# Side-chain swaps in an antibody Fv against GlmS

The target was glutamine--fructose-6-phosphate aminotransferase [isomerizing] (GlmS) from Sulfurisphaera tokodaii.

Target sequence: VIEEIKNAERVIVIGAGTSYHAGLYFSIELNRLGINSLPVIASEYYNVRSKKGDLVFAISQSGETIDVLQGIRMMRNSGAKIISLTNVIESAIARESDYKIYMRAGPEIGVAATKTFTTQLASILFILSVLKKENLKKMEK

Starting heavy (HC) and light (LC) chains, each numbered sequentially: VH: QLQLQESGPGLVKPSETLTLTCTVSGGSISSYTYYWVWIRQPPGKGLEWIGHIYYRGRTNYNPSLKSRVTVSVDTSKNQFSLKLNSVAATDTALYYCARTDYNDSGVAFDIWGQGTLVTVSS VL: QSALTQPASVSGSPGQSITISCTGTSSDVGDYVVVSWYQQHPGKAPELMIYKVSNRPSGVSDRFSGSKSGNTASLTISGLQAEDEADYYCSSIAGSYTWVFGGGTKLTVL

A model of the two together, with the target as the first chain:
Amino acid sequence: VIEEIKNAERVIVIGAGTSYHAGLYFSIELNRLGINSLPVIASEYYNVRSKKGDLVFAISQSGETIDVLQGIRMMRNSGAKIISLTNVIESAIARESDYKIYMRAGPEIGVAATKTFTTQLASILFILSVLKKENLKKMEK
Amino acid sequence: QLQLQESGPGLVKPSETLTLTCTVSGGSISSYTYYWVWIRQPPGKGLEWIGHIYYRGRTNYNPSLKSRVTVSVDTSKNQFSLKLNSVAATDTALYYCARTDYNDSGVAFDIWGQGTLVTVSS
Amino acid sequence: QSALTQPASVSGSPGQSITISCTGTSSDVGDYVVVSWYQQHPGKAPELMIYKVSNRPSGVSDRFSGSKSGNTASLTISGLQAEDEADYYCSSIAGSYTWVFGGGTKLTVL
Repeated sequence: VIEEIKNAERVIVIGAGTSYHAGLYFSIELNRLGINSLPVIASEYYNVRSKKGDLVFAISQSGETIDVLQGIRMMRNSGAKIISLTNVIESAIARESDYKIYMRAGPEIGVAATKTFTTQLASILFILSVLKKENLKKMEK
Repeated sequence: QLQLQESGPGLVKPSETLTLTCTVSGGSISSYTYYWVWIRQPPGKGLEWIGHIYYRGRTNYNPSLKSRVTVSVDTSKNQFSLKLNSVAATDTALYYCARTDYNDSGVAFDIWGQGTLVTVSS
Repeated sequence: QSALTQPASVSGSPGQSITISCTGTSSDVGDYVVVSWYQQHPGKAPELMIYKVSNRPSGVSDRFSGSKSGNTASLTISGLQAEDEADYYCSSIAGSYTWVFGGGTKLTVL
């Protein structure tokens, strides 16, 4: 997954509602790391031209968000690769993705702090931390 | 508070075009969340999804009706409309407008209009 | 293709529990967890009773519950009451914005 993000010509981050806001944060931080990224509100997917070389990072807690599912179908048909970040194994979005990241962490997660946005953000922060470490290795001081 | 109300003619002649309008009140039709829907029900029969529109104009239609259906939106009037071409007796039905979303909060028709009966008479 | 399959009618006595089935395919009921149920009294618009298989909207009695197993979704009404007599429709989406409805079930309260 990390290699796909690093090698993409552009990372398109798609989500609906609070997942869009998590994706917006991810896209901003990717751009700060020098990785070209475009955040997309899922209902607006029609306005995005995708192509081979694009990587689509699809955020859906349920994995059943229909606007996201339709968006990734359109973009995959145009040659993009799809990474999903979901909370449900074998969901529609996960099944139709090339790569899958699952947000569930452990059995203690019954705490109220397991809100959708917090879990998505934690996963995003982890991905960003790995990318930052890779970026530092690249810089010879 | 959000309400939907269908309006249009109750009688349409065969081969003509049926036009219905749905007025949205108590909320805005311009939403990144919601899609605006047409559903019909022939007398004594079940429900049939016709299609939907996103407020910026994107539509999807029931494949069985797609060749005859156009749905449009007028955001300045807070309305969306159904046009069904070349009607026949089998198009006689109660026509409902409804609302749905396609995000994680819920995917269902949570608000319906009262319905308007359209009779196609030859 | 393919209306979802519901029984044409079911009946029960006051106080009993009844279950209405909604059978589809892997592409509409089985693979997607987006099943909803509607109650329709004569001369009225349908009303949402259950969404996303098992969730109740605010204001819907907890006597109504939903479940899914394989390609079949179920609506269960416990503590049957006279006002539950109505037509019931299930609905699902096939992932490409295409909605399908079941043929409807007439519930009679004896």

All structures and binding outcomes here were predicted by computer, not measured.

## The heavy-chain loops

The first variant, HC p.Tyr32Leu, left computed binding about level with the starting design, which stayed in place. The tyrosine had rested against target Ile41 and Glu44, with its backbone hydrogen-bonded to target Ser43. Leucine kept the Ile41 contact and the backbone bond but no longer reached Glu44. Some contacts elsewhere also dropped out at no apparent cost, so the aromatic ring seemed dispensable.

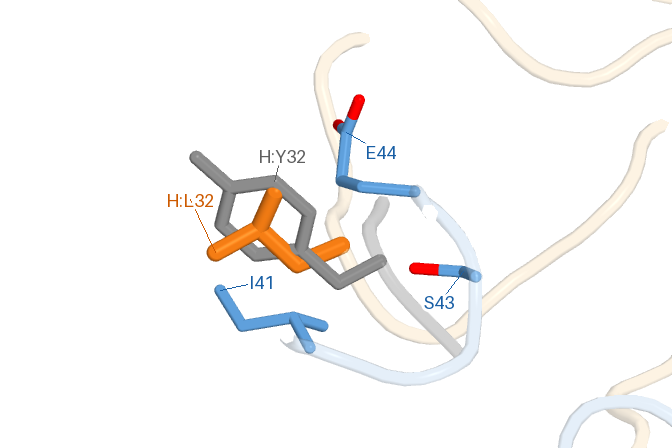
HC p.Tyr32Leu, with the old side chain in gray, the new one in orange and target Ile41, Ser43 and Glu44 in blue. Throughout, dashed lines are the polar contacts of just the one model drawn; the text counts only contacts that most of the models share.

With HC p.Asn103Trp, computed binding went down sharply. The asparagine, in CDR-H3, had only grazed target Ala16 and Thr65, and with tryptophan there the model could not place the antibody reliably. A light contact need not mean spare room, and the indole was probably too bulky for this spot.

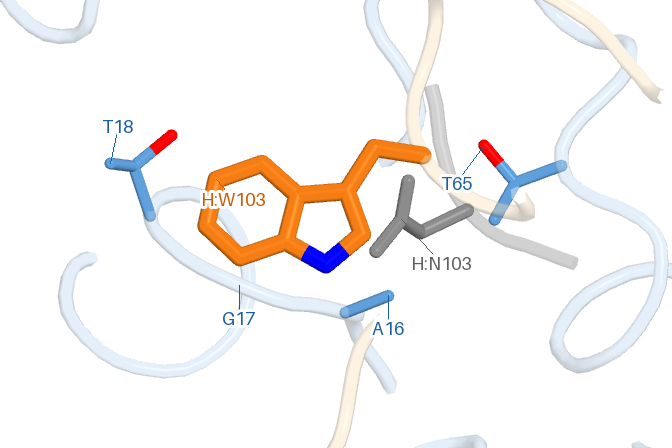
HC p.Asn103Trp beside target Ala16, Gly17, Thr18 and Thr65.

HC p.Tyr54Ser made the antibody less likely to bind than the start, by the model. This CDR-H2 tyrosine had both hydrogen-bonded to and lain against Ser43 and Glu44 in a target loop. The serine variant gave no dependable structure of the complex. Serine keeps a hydroxyl, but it presumably lacked the reach and contact surface of the ring.

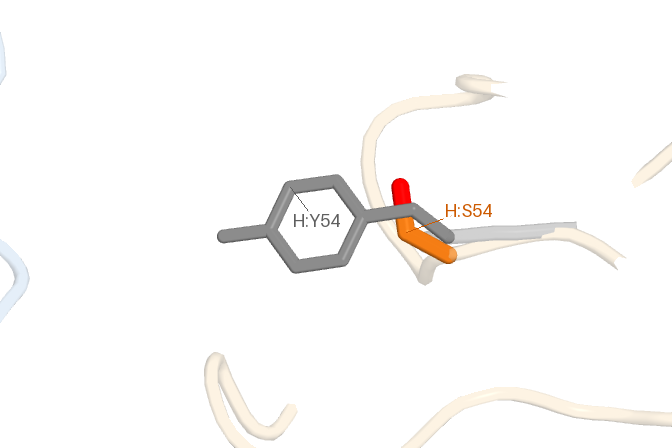
HC p.Tyr54Ser, with the old binder laid onto the new pose and no target residue near enough to draw.

HC p.Asn103Gly raised computed binding and became the best design so far. Like asparagine, glycine only brushed target Ala16 and Thr65. Elsewhere, HC Arg56 settled against target Glu44 as HC Tyr32 left it, while HC Arg58 lost touch with target Tyr45 and HC Asp104 lost its hydrogen bond to target Ser62. These contacts did not explain the gain. Removing the side chain may have eased crowding or allowed a more comfortable bend in the loop.

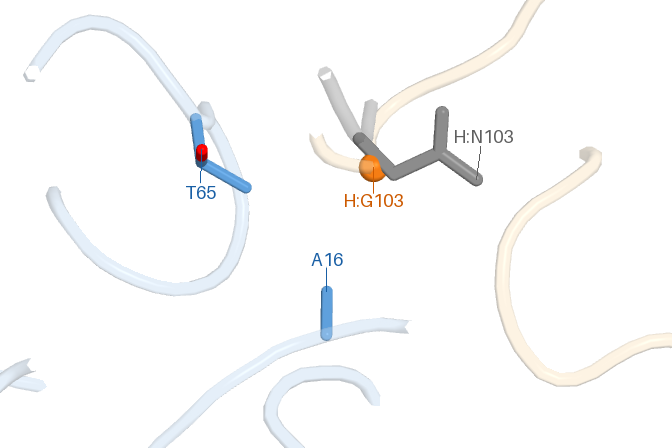
HC p.Asn103Gly with target Ala16 and Thr65.

## CDR-L1 and target Glu64

On that glycine background, LC p.Val33His made no real difference to computed binding and was not kept. Valine had made marginal contact with target Glu64, and histidine found no lasting partner. The backbone bond from LC Asp31 to target Arg95 disappeared, while some heavy-chain contacts returned, including HC Arg58 with target Tyr45. Neither side chain appeared to contribute much.

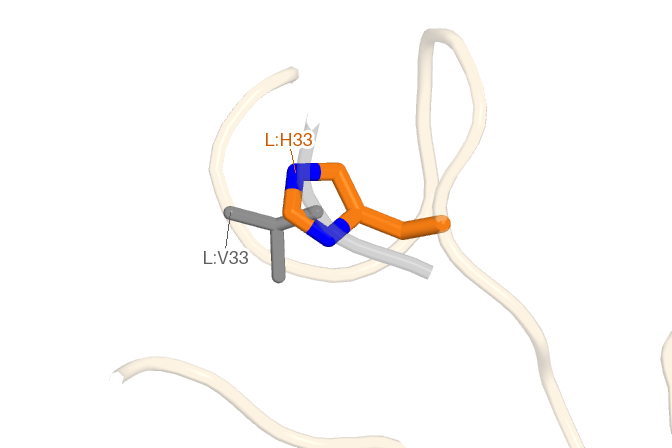
LC p.Val33His, with no target residue close enough to show.

Computed binding went up with LC p.Val33Asn, making it the best design so far. Where valine had hardly met target Glu64, asparagine sat against it and formed hydrogen bonds to it through both backbone and side chain. An amide is a good donor for an acidic neighbor, and with no contacts changing elsewhere, this local pairing was the likely source of the gain.

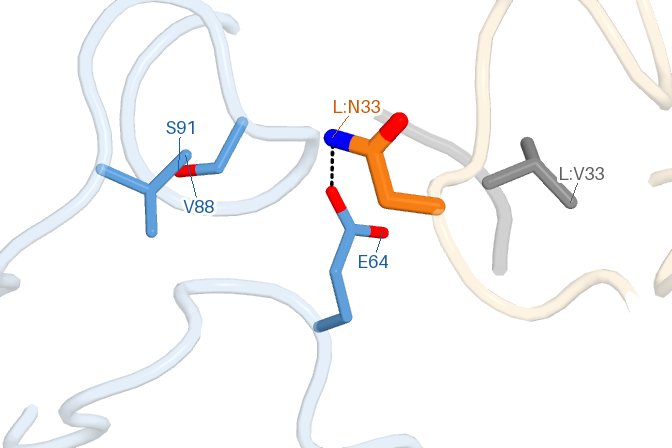
LC p.Val33Asn with target Glu64, Val88 and Ser91, the old binder overlaid on the new pose.

## CDR-L3 and target Ile66

By the model, LC p.Ile93Glu was far less likely to bind than the best design so far. Isoleucine had made a hydrophobic contact with Ile66 on a target helix, whereas the glutamate variant had no trustworthy binding arrangement. Burying a carboxylate against a nonpolar side chain strips away its water and offers nothing in return, which plausibly accounted for the drop.

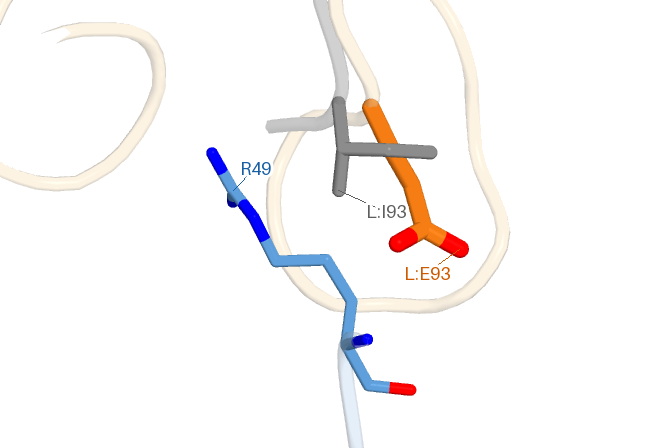
LC p.Ile93Glu with target Arg49, the old binder superimposed on the new pose.

Histidine at the same position, LC p.Ile93His, held computed binding roughly steady, so isoleucine stayed. The ring preserved the contact with target Ile66. The backbone of LC Gly95 gained hydrogen bonds to target Gln70 and Arg73, while that of HC Tyr102 lost its bonds to target Ile66 and Asp67. Those changes may have offset each other, and a polar but largely uncharged ring seemed acceptable here.

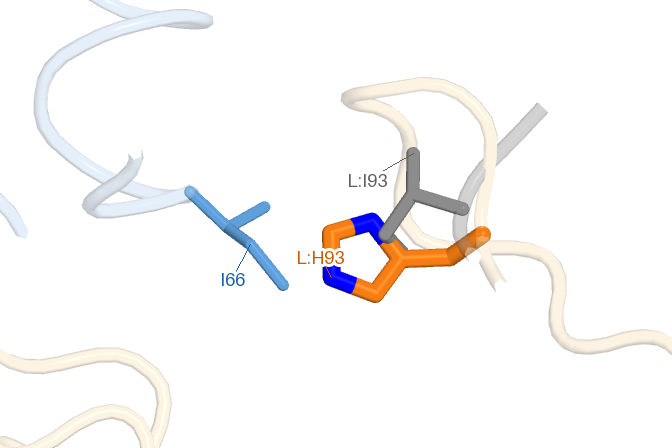
LC p.Ile93His next to target Ile66.

## CDR-H2 and the target loop around Glu44

HC p.Arg56Lys was about as likely to bind as the best design so far, by the model, and was not carried forward. Lysine reproduced arginine's salt bridge with target Glu44 and also lay against that residue. HC Tyr54 picked up target Tyr46, while a few other contacts faded, among them LC Val34 with target Glu64. The shared positive charge probably mattered more than the shape of the group carrying it.

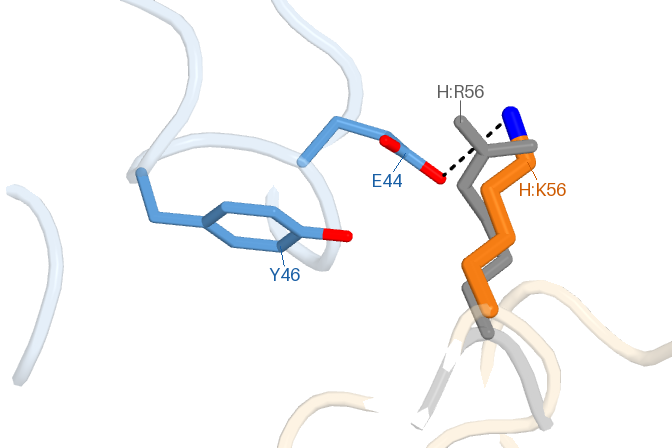
HC p.Arg56Lys with target Glu44 and Tyr46.

The swap HC p.Tyr54Trp sent computed binding steeply down. Tyrosine had still been nestled against target Ser43 and Glu44 and hydrogen-bonded to both, but the model could not settle on a complex for tryptophan. Taken with the serine result, this suggested that the site needed tyrosine's particular combination of ring size and hydroxyl position.

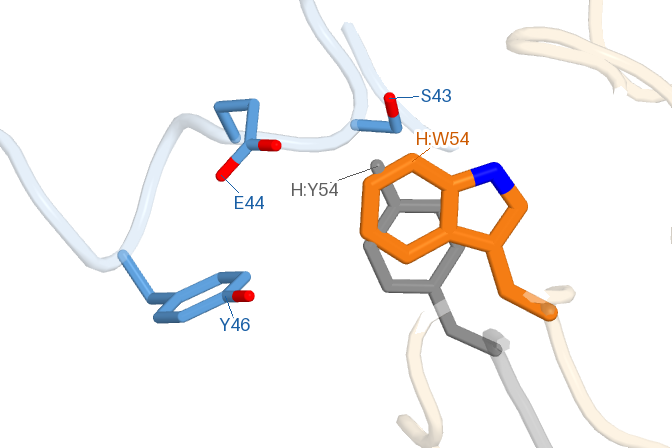
HC p.Tyr54Trp near target Ser43, Glu44 and Tyr46.

## CDR-L3 and CDR-H3 around target Thr65 to Gln70

LC p.Ile93Tyr was more likely to bind, by the model, and joined HC Gly103 and LC Asn33 in the best design so far. Tyrosine kept isoleucine's contact with target Ile66 and added a hydrogen bond to target Gln70, which lost its bond to LC Ser96. Nearby, LC Tyr32 leaned onto target Arg73 and LC Tyr97 gained a hydrogen bond to target Tyr45, though LC Asp31 sat less snugly against target Arg95. The ring apparently covered the nonpolar patch while carrying its hydroxyl to a polar partner one helical turn along.

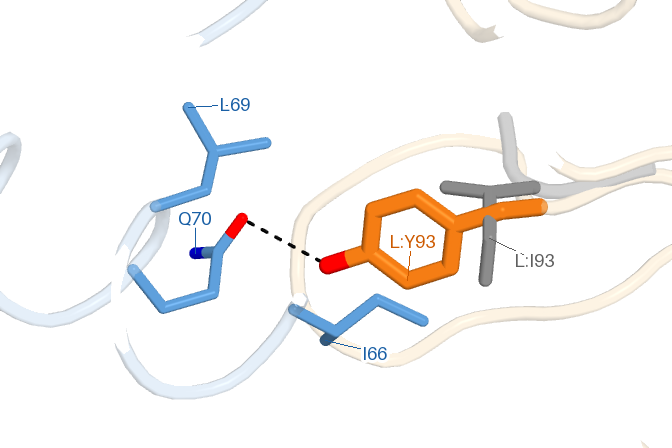
LC p.Ile93Tyr alongside target Ile66, Leu69 and Gln70.

Against this design, HC p.Gly103Leu brought computed binding down by a wide margin. Glycine had skimmed target Ala16 and Thr65, whereas leucine pressed on Ala16. Its neighbors shifted too: HC Tyr102 lost its backbone bond to target Asp67, and HC Asp104 traded target Ser19 for Ser60. A salt bridge formed between HC Arg58 and target Asp67, and another broke between LC Asp31 and target Arg95. The added bulk seemed to buy a local contact at the cost of unseating the loop.

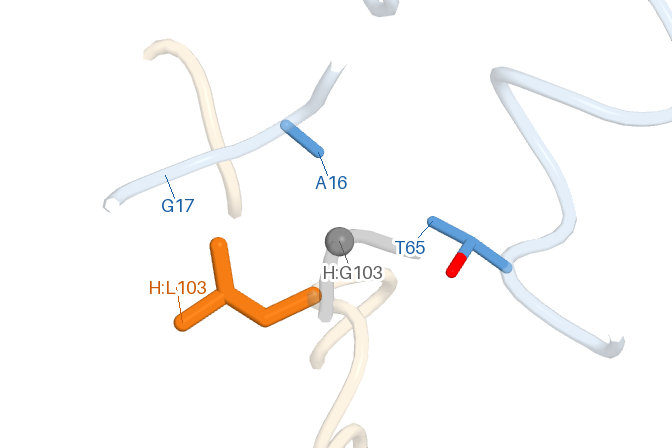
HC p.Gly103Leu beside target Ala16, Gly17 and Thr65.

HC p.Gly103Ser also lowered computed binding, though less severely, and glycine was retained. Serine touched target Ala16 and Thr65 as faintly as glycine had. Even so, the backbone bond from HC Tyr102 to target Asp67 was lost again, the same salt bridges were exchanged, and LC Tyr97 lost its bond to target Tyr45. Even a small side chain therefore appeared to disturb the loop, consistent with tight space or a backbone shape suited to glycine.

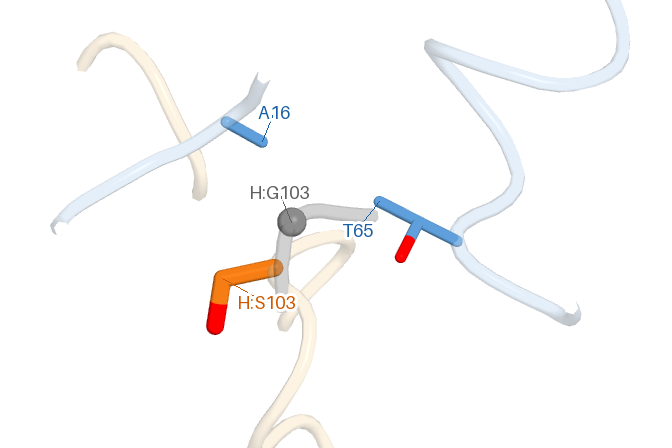
HC p.Gly103Ser with target Ala16 and Thr65.

## CDR-H2 near target Ser43 and Tyr46

With HC p.Arg58Phe, the antibody was much less likely to bind, by the model. Arginine had donated a hydrogen bond to the backbone of target Ser43 while lying against target Tyr46. The phenylalanine variant could not be positioned with any certainty. An aromatic ring might look like a good partner for tyrosine, but it supplies neither the hydrogen bond nor the charge, and either loss could have mattered.

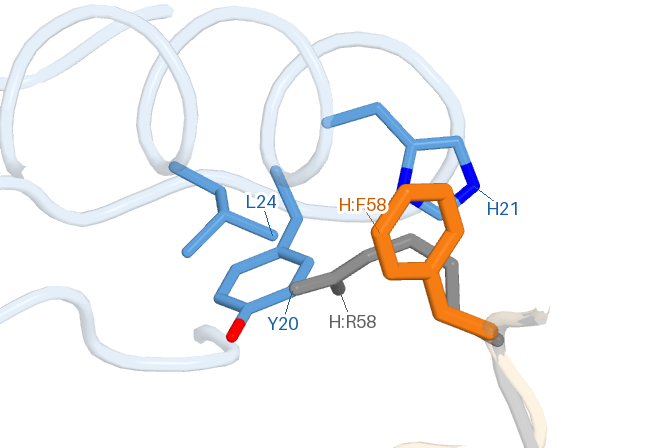
HC p.Arg58Phe with target Tyr20, His21 and Leu24, the old binder laid over the new pose.

## The interface as a whole

The best design overall carried HC p.Asn103Gly, LC p.Val33Asn and LC p.Ile93Tyr. Its computed binding was far above that of the start, and its interface was predicted with confidence.

Its sequence: VH: QLQLQESGPGLVKPSETLTLTCTVSGGSISSYTYYWVWIRQPPGKGLEWIGHIYYRGRTNYNPSLKSRVTVSVDTSKNQFSLKLNSVAATDTALYYCARTDYGDSGVAFDIWGQGTLVTVSS VL: QSALTQPASVSGSPGQSITISCTGTSSDVGDYNVVSWYQQHPGKAPELMIYKVSNRPSGVSDRFSGSKSGNTASLTISGLQAEDEADYYCSSYAGSYTWVFGGGTKLTVL

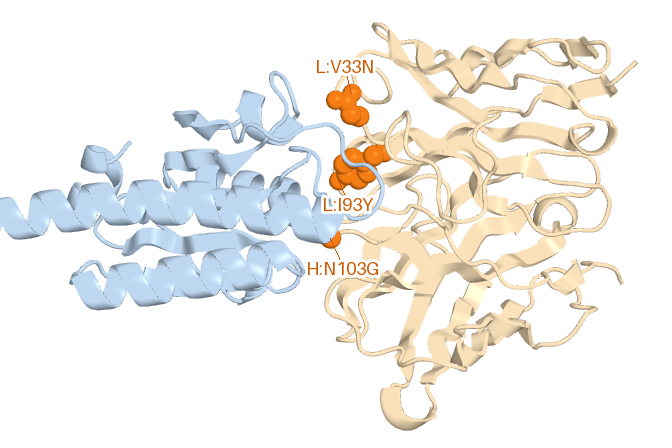
The whole final complex, with the target in pale blue, the binder in pale orange and the side chains that differ from the start as orange spheres.

The predictions favored a binder that covered the target helix from Ile66 to Arg73 with aromatic side chains able to form hydrogen bonds. LC Tyr93, LC Tyr97, LC Trp99 and HC Tyr102 surrounded target Ile66, HC Tyr35 and LC Tyr97 bonded to target Asp67, and LC Tyr32 met target Leu69 and Arg73. Of these positions only LC 93 was varied: tyrosine did best, isoleucine and histidine were tolerated, and glutamate fared badly.

The target's loops called for polar partners. The model preferred asparagine at LC 33 for target Glu64. For target Ser43 and Glu44, it favored tyrosine at HC 54 and arginine at HC 58, and it accepted arginine or lysine at HC 56 and tyrosine or leucine at HC 32. At HC 103 it favored glycine, between HC Tyr102 and an HC Asp104 that bonded to target Ser19 and Thr65. By these predictions, the things to avoid were a side chain at HC 103, especially a large one, a negative charge beside target Ile66, and swaps that removed or displaced the hydrogen-bonding groups of HC Tyr54 and HC Arg58.